Interviewer: What is the target?

Designer: Nucleoside 2-deoxyribosyltransferase from Magnetospirillum sp. UT-4, possibly just one domain of it.

Interviewer: Here is the target sequence: MGVGTTDWIGGVVKVAVIGSFKQHYPAVKDVIGVFRDAGLHVTSPAGSDLAVAEVDFVRFETDRAEYSDAEIQAVTLCNIFEADAIYVVAPGGYVGRTTCYEIGRIIQAGKPLYVSETIKDLPIQIPSSHVISAVELGIRFAANDVRAFTWDRGSVIADAEARLVVSA

And the starting design, an 88-residue minibinder: SSSSPSASETITALRKVKFAVKLAYRERRKERESSDDDDDDDDDEEMERILAQVENLDPPKLLYLASLFRNGNLTASEALRLVLSYIQ

A model of the two together, with the target as the first chain:
């Protein structure tokens, strides 16, 4: 086994892509393509053909049980949390309530988070250092440059958030 | 940019240069629209040939090319043209 935390040469950065897939599917598809071209492993959306059948793939795995929105969300969240970092596709600054929930879970878990542009329908403001294009992030991740999500230093927000992460 | 590149630096540079080539062909495909799938297959074959040649570049050349590729500094076509000048 040649894989270990001290051997970065063997590691491929894993990234999850989230956003409003129904509203912004072409943008999401493009971002997934960019990350794959950069050599990254995309863990979510799940499936062997992310361009074609995300919903159909989930349906075919559970032929005896009716899918609920909660069950779909739970599986999706697991795939998101397998990633080293999460990228939010937010054309026009919109992500929707499901993505807002996912962002909250990701931040509380302390996972690296980046966004395509400033998000307008999220009640918190993502630091500008984590607003980045898919191409530029692909360049960074191809070099294994994955930076922790941090709030701006010396702010009330940073102090409050530090207390929340410790309690988790 | 030290006296000799490490294997890790060379692998990272190779990934960056390959990404620049792939991005150029992605942008070419977008500009062409999707009305002629035969052109897409020809582009894929051409891209794969270029990628194979990039793998054979000397590490100092790869490091230099990778250092020039930044988002916003070169267009995709400019990056590809530069890569082509180094593999010839």
């Amino acid at each position: 086994m040649g894989v270990g935390t001290t051997d970065w040469i063997g590691g491929v950065v894993k990234v999850a892509v989230i956003g409003s897939f129904k509203q912004h599917y072409p943008a999401v598809k493009d971002v997934i393509g960019v990350f794959r071209d950069a050599g990254l492993h995309v863990t979510s959306p799940a499936g062997s053909d992310l361009a074609v059948a995300e919903v159909d793939f989930v349906r075919f795995e559970t032929d005896r049980a009716e899918y609920s929105d909660a069950e779909i969300q739970a599986v999706t969240l697991c795939n998101i949390f397998e990633a080293d970092a999460i990228y939010v596709v937010a054309p026009g600054g919109y992500v929707g309530r499901t993505t807002c929930y996912e962002i909250g879970r990701i931040i509380q878990a302390g996972k690296p988070l980046y966004v395509s542009e400033t998000i307008k329908d999220l009640p918190i403001q993502i630091p500008s250092s984590h607003v980045i294009s898919a191409v530029e992030l692909g360049i960074r991740f191809a070099a294994n440059d994955v930076r922790a999500f941090t709030w701006d230093r010396g702010s009330v927000i940073a102090d409050a958030e530090a207390r929340l992460v410790v309690s988790a | 940019s030290s006296s000799s590149p490490s294997a890790s630096e060379t692998i990272t540079a190779l990934r960056k240069v390959k990404f620049a080539v792939k991005l150029a062909y992605r942008e070419r495909r977008k500009e062409r629209e999707s009305s002629d799938d035969d052109d897409d297959d020809d582009d894929d074959e051409e891209m794969e040939r270029i990628l194979a040649q990039v793998e054979n570049l000397d590490p100092p050349k790869l490091l230099y090319l990778a250092s020039l590729f930044r988002n916003g500094n070169l267009t995709a076509s400019e990056a590809l043209r530069l890569v082509l000048s180094y593999i010839q």

Where is the site?

Designer: It spans two helical stretches of the target, Asp30 to Ala38 and Val135 to Ala143, and loops around Ile9 and Asn144. All structures and binding outcomes here are computed predictions, not measurements. The starting design, our first incumbent, has no reliable pose on the target.

Interviewer: The first round is T12S/R15T, in the binder's first helix. Does it at least match the incumbent?

Designer: No, it is predicted to fall short. Both side chains shrink and a positive charge goes, but neither design docks convincingly, so contacts cannot explain the drop.

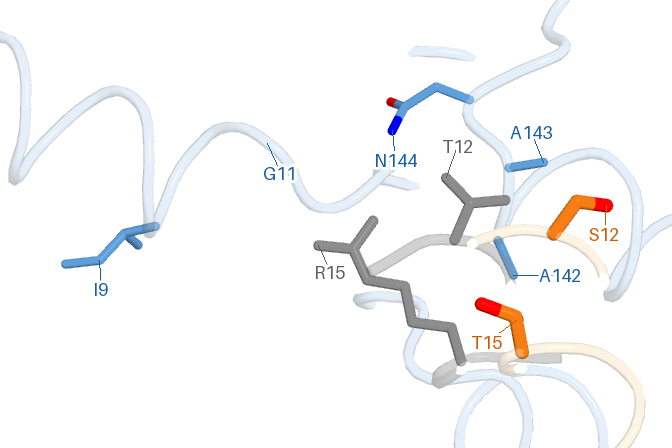
T12S and R15T near target Ile9, Gly11 and Ala142 to Asn144, with old side chains gray, new ones orange and target residues blue. Only one of the repeated predictions is pictured each time, with dashes for its possible hydrogen bonds; the text goes by what most predictions agree on, which may be fewer bonds.

Interviewer: Should S8A/K16F/F19W, in the same helix, keep, gain or lose binding?

Designer: It is likely to lose binding. The helix takes on aromatic bulk, yet the pose stays uncertain and no single edit can be blamed.

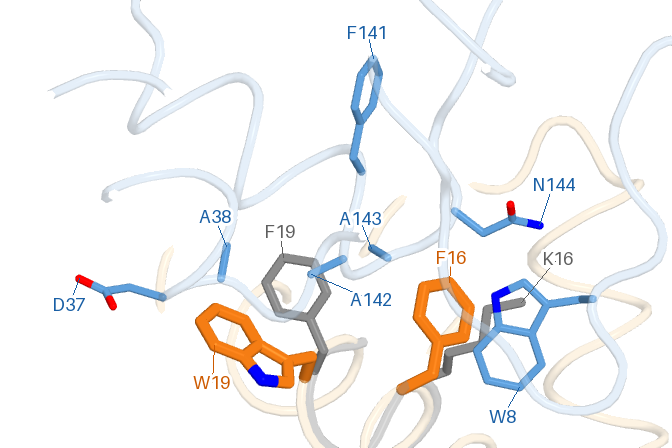
K16F and F19W near target Trp8, Asp37, Ala38 and Phe141 to Asn144, with the old binder laid onto the new pose.

Interviewer: Is T12I/R15K/L68G a stronger binder?

Designer: Yes, stronger in the prediction, and it becomes the incumbent. A credible pose appears, with binder Ile12 against target Trp8. Neither Lys15 nor Gly68, in the binder's third helix, makes steady contact. Replacing polar threonine with isoleucine plausibly supplies a hydrophobic foothold, though the three edits share the credit.

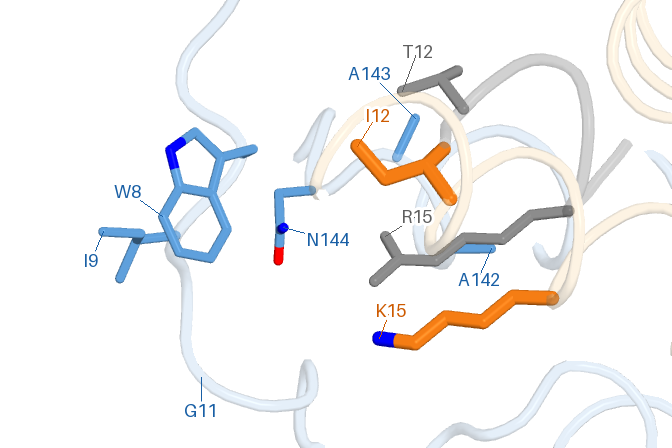
T12I and R15K near target Trp8, Ile9, Gly11 and Ala142 to Asn144.

Interviewer: Does F19Y clear the bar that sets?

Designer: No, it is predicted to fall far short. In the incumbent, binder Phe19 nestles between the target's helices, against Val34, Asp37, Ala38, Gly138 and Ile139. With tyrosine, the model can no longer place the binder reliably. The only addition is a hydroxyl, which suggests this largely nonpolar spot lacks room or a hydrogen-bond partner for it.

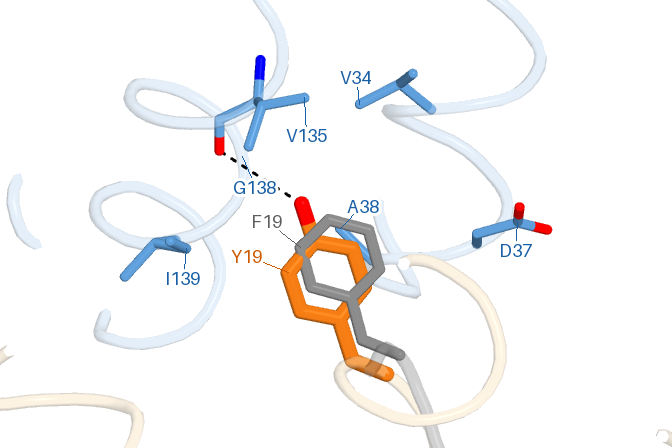
F19Y among target Val34, Asp37, Ala38, Val135, Gly138 and Ile139.

Interviewer: What is expected of R26Y, further along the first helix?

Designer: A likely loss of binding. Binder Arg26 forms salt bridges with target Asp30 and Asp37 and lies against Gly33. Tyrosine leaves the pose uncertain, probably because a neutral ring cannot pair with those negative charges.

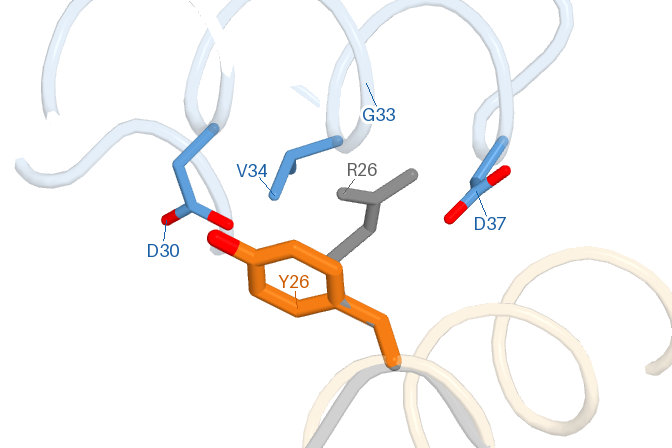
R26Y near target Asp30, Gly33, Val34 and Asp37, with the variant laid onto the earlier design's pose.

Interviewer: Is S8T stronger than the incumbent?

Designer: No, it is predicted to be equivalent, so Ser8 stays. That binder serine has no stable contact, and threonine only grazes target Ile9. The pose shifts and binder Ile12 meets target Ala143, without evident benefit.

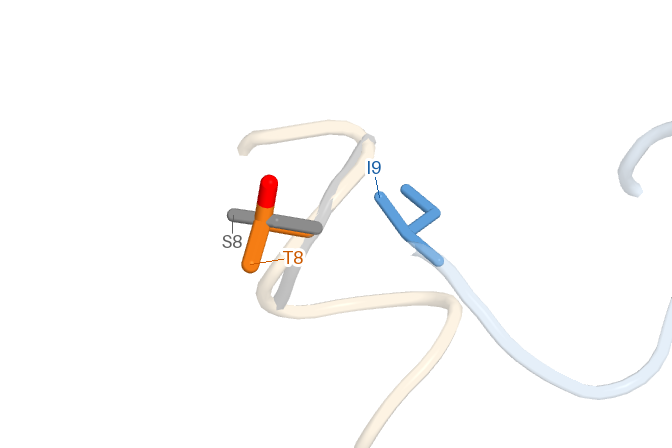
S8T beside target Ile9, with the old binder laid onto the new pose.

Interviewer: Does Y64T, in the third helix, measure up?

Designer: Yes, it is predicted to surpass the incumbent, and it takes over. Neither tyrosine nor threonine at binder position 64 holds any contact with the target. Binder Ile12 gains packing on target Ala143, but it does that with S8T too, so the contacts leave this improvement unexplained.

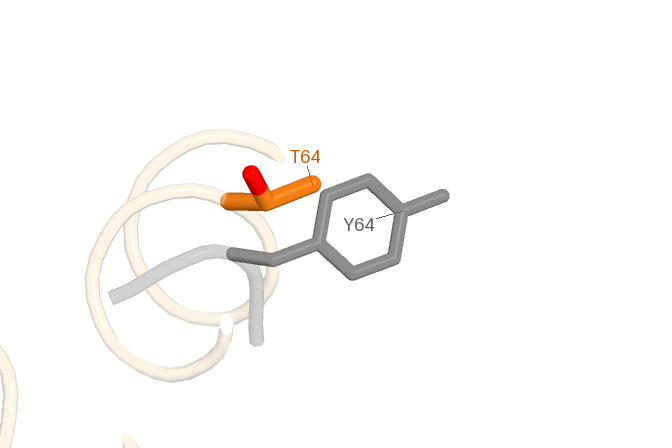
Y64T, with no target residue close enough to be drawn.

Interviewer: Would K15R/K22R keep, gain or lose binding?

Designer: It is likely to gain a great deal, and both edits carry forward. Binder Lys15 only brushes target Gly11, Ala142 and Asn144. The restored Arg15 rests on Ala142 and hydrogen-bonds to its backbone and to Asn144. Binder Arg22 keeps the lysine's packing on target Asp37 and adds a hydrogen bond to its backbone, while binder Ile11 picks up target Trp8.

The charges are unchanged, so the gain probably reflects arginine's longer reach and its flat guanidinium group, rich in hydrogen-bond donors. We cannot tell which edit contributes more.

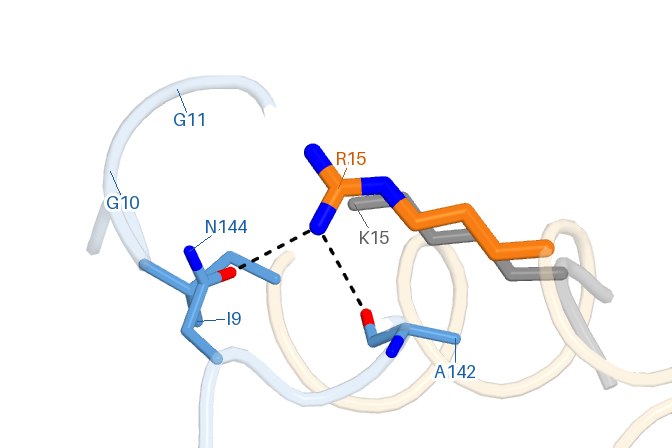
K15R near target Ile9, Gly10, Gly11, Ala142 and Asn144.

Interviewer: Is K16L stronger still?

Designer: Yes, the model has it stronger, making it the new incumbent. Binder Lys16 lies against target Ile139, whereas leucine covers both Ile139 and Ala142. An uncharged side chain plausibly suits that nonpolar surface better. Binder Arg15 also gains a hydrogen bond to the backbone of target Gly11, although binder Ile11 leaves target Trp8 and binder Phe19 loses a contact with target Val135.

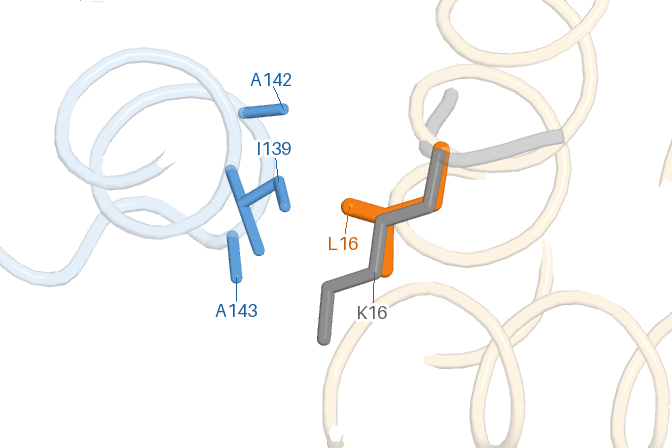
K16L beside target Ile139, Ala142 and Ala143.

Interviewer: Is I11V/F19H/L23Y at least as good as that?

Designer: No, it falls far short in the prediction, and no dependable pose remains. The incumbent sets binder Ile11 on target Ile9, Phe19 between the target's helices and Leu23 on target Val135. A polar histidine at 19 is a natural suspect, given the tyrosine result, but the smaller valine or the bulkier Tyr23 could also contribute.

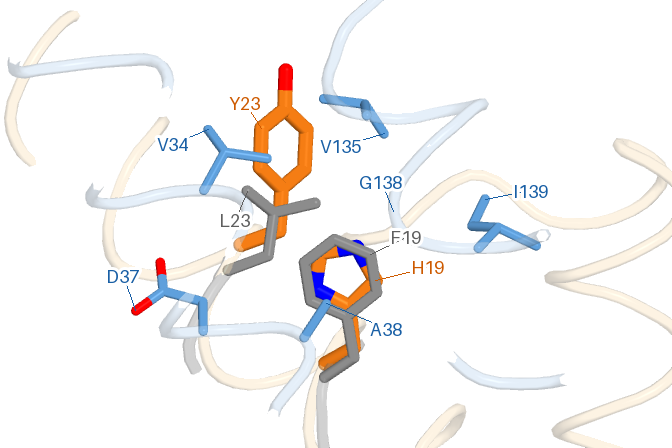
F19H and L23Y near target Val34, Asp37, Ala38, Val135, Gly138 and Ile139.

Interviewer: How is binding expected to change with L16A?

Designer: It is likely to hold about level, and Leu16 stays. Alanine gives up the packing on target Ile139 and Ala142, and binder Arg15 loses its bond to target Gly11. Since that costs little, leucine's advantage over lysine may come more from removing the charge than from adding contact.

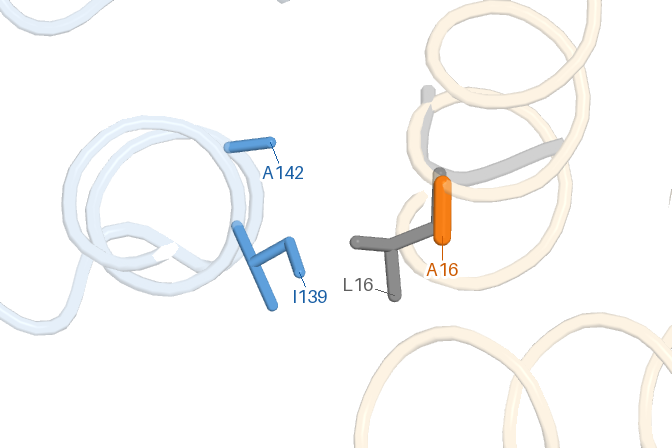
L16A beside target Ile139 and Ala142.

Interviewer: Does R26I/F69L bind more strongly?

Designer: No, it is predicted to be far weaker, and its placement becomes unreliable. Isoleucine cannot reproduce binder Arg26's salt bridges to target Asp30 and Asp37, or its hydrogen bond to the Gly33 backbone. Phe69, in the binder's third helix, sits on target Ile139, and leucine offers less surface there. The lost charge fits the R26Y result, but either edit could be costly.

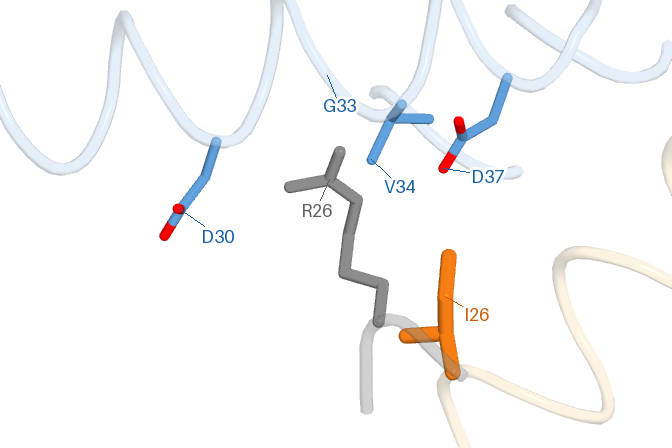
R26I near target Asp30, Gly33, Val34 and Asp37.

Interviewer: Does I11M reach the incumbent's level?

Designer: Yes, it is predicted to match it, though without displacing it. Binder Ile11 touches target Ile9, while the more flexible methionine finds no lasting partner. Binder Arg15 again loses its bond to target Gly11, so both contacts appear dispensable.

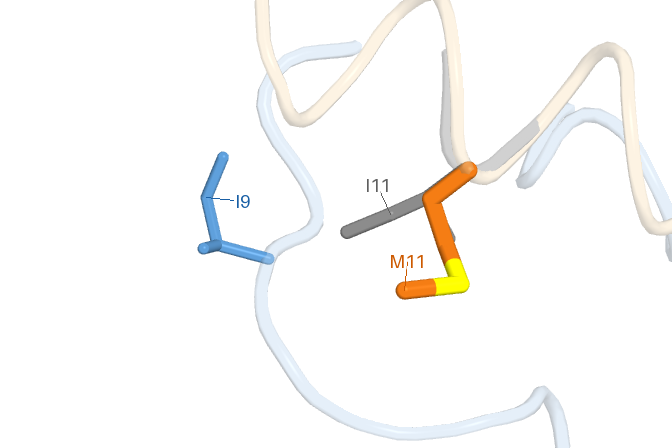
I11M beside target Ile9.

Interviewer: Should I12V/F19L/K30Q keep, gain or lose binding?

Designer: It is likely to lose heavily. Binder Val12 still meets target Ala143, as isoleucine does. Leu19 retains target Asp37, Ala38 and Ile139 but misses Val34 and Gly138, and Gln30 drops the lysine's salt bridge to target Asp30. Binder Arg15 loses its bonds to target Gly11 and Asn144, and binder Arg22 its bond to the target's Asp37 backbone. Binder Arg70 does gain target Ala143.

Leucine may underfill the space phenylalanine occupies and loosen its neighbours, but the combined edits leave that unproven.

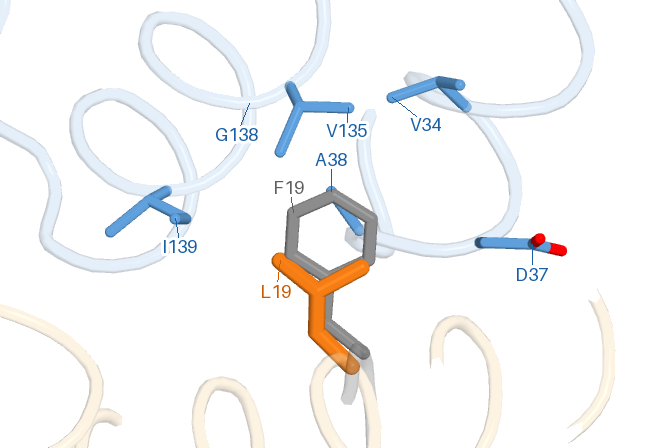
F19L among target Val34, Asp37, Ala38, Val135, Gly138 and Ile139.

Interviewer: Is R26K stronger than the incumbent?

Designer: No, equivalent by prediction, so Arg26 stays. Lysine preserves the salt bridge to target Asp37 but lets go of Asp30 and Gly33. Binder Lys30 also loses its bridge to target Asp30, while binder Arg70 gains target Ala143. Taken with the tyrosine and isoleucine variants, this suggests that a positive charge reaching Asp37 matters most here.

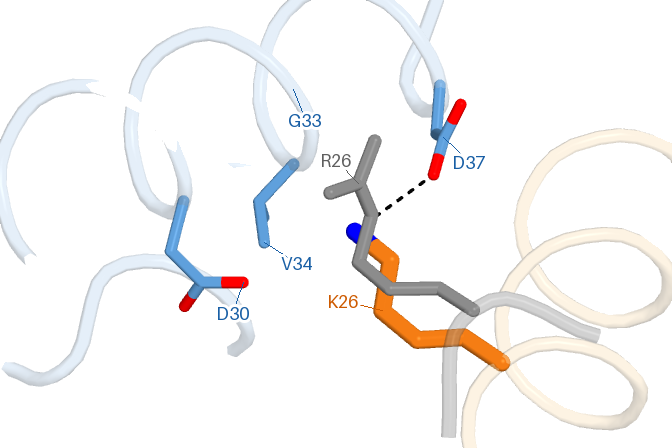
R26K near target Asp30, Gly33, Val34 and Asp37.

Interviewer: Which design is best overall?

Designer: The incumbent established by K16L. It carries T12I/K16L/K22R/Y64T/L68G relative to the start, with Arg15 restored. It has a confident modelled interface and is predicted to bind far better than the starting design.

Its sequence is: SSSSPSASETIIALRLVKFAVRLAYRERRKERESSDDDDDDDDDEEMERILAQVENLDPPKLLTLASGFRNGNLTASEALRLVLSYIQ

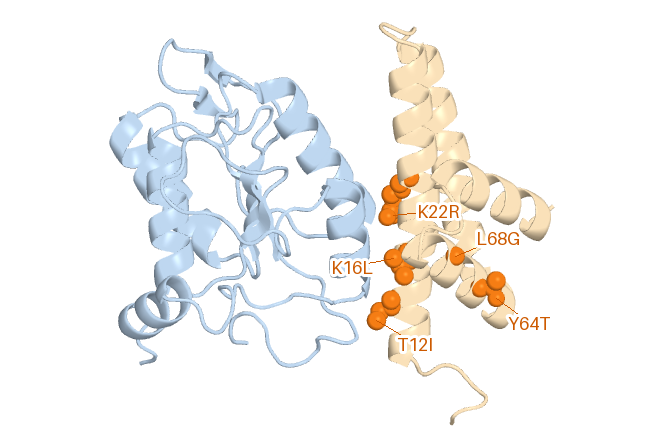
The whole final complex, with the target pale blue, the binder pale orange and side chains that differ from the start as orange spheres.

Interviewer: What does this target want from a binder?

Designer: The predictions favor one helix with a hydrophobic centre and positive side chains on either side. At the centre, binder Phe19 fits among target Val34, Ala38, Gly138 and Ile139. Around it, binder Ile12 covers target Ala143, Leu23 covers Val135, and the third helix lends Phe69 and Arg70 against Ile139, though none of these is tested alone.

They favor arginine over lysine at binder positions 15 and 22, taken as a pair, for hydrogen bonds to the target's backbone and Asn144. Binder position 26 prefers a positive charge facing target Asp37, from either arginine or lysine, and position 16 prefers leucine or alanine to lysine. Positions 8 and 11 tolerate the conservative edits tried, and threonine beats tyrosine at 64 for unclear reasons.

The main things to avoid are a neutral residue at binder position 26 and any replacement of Phe19, where every variant tried is predicted to lose binding and a single added hydroxyl is enough to undo the pose.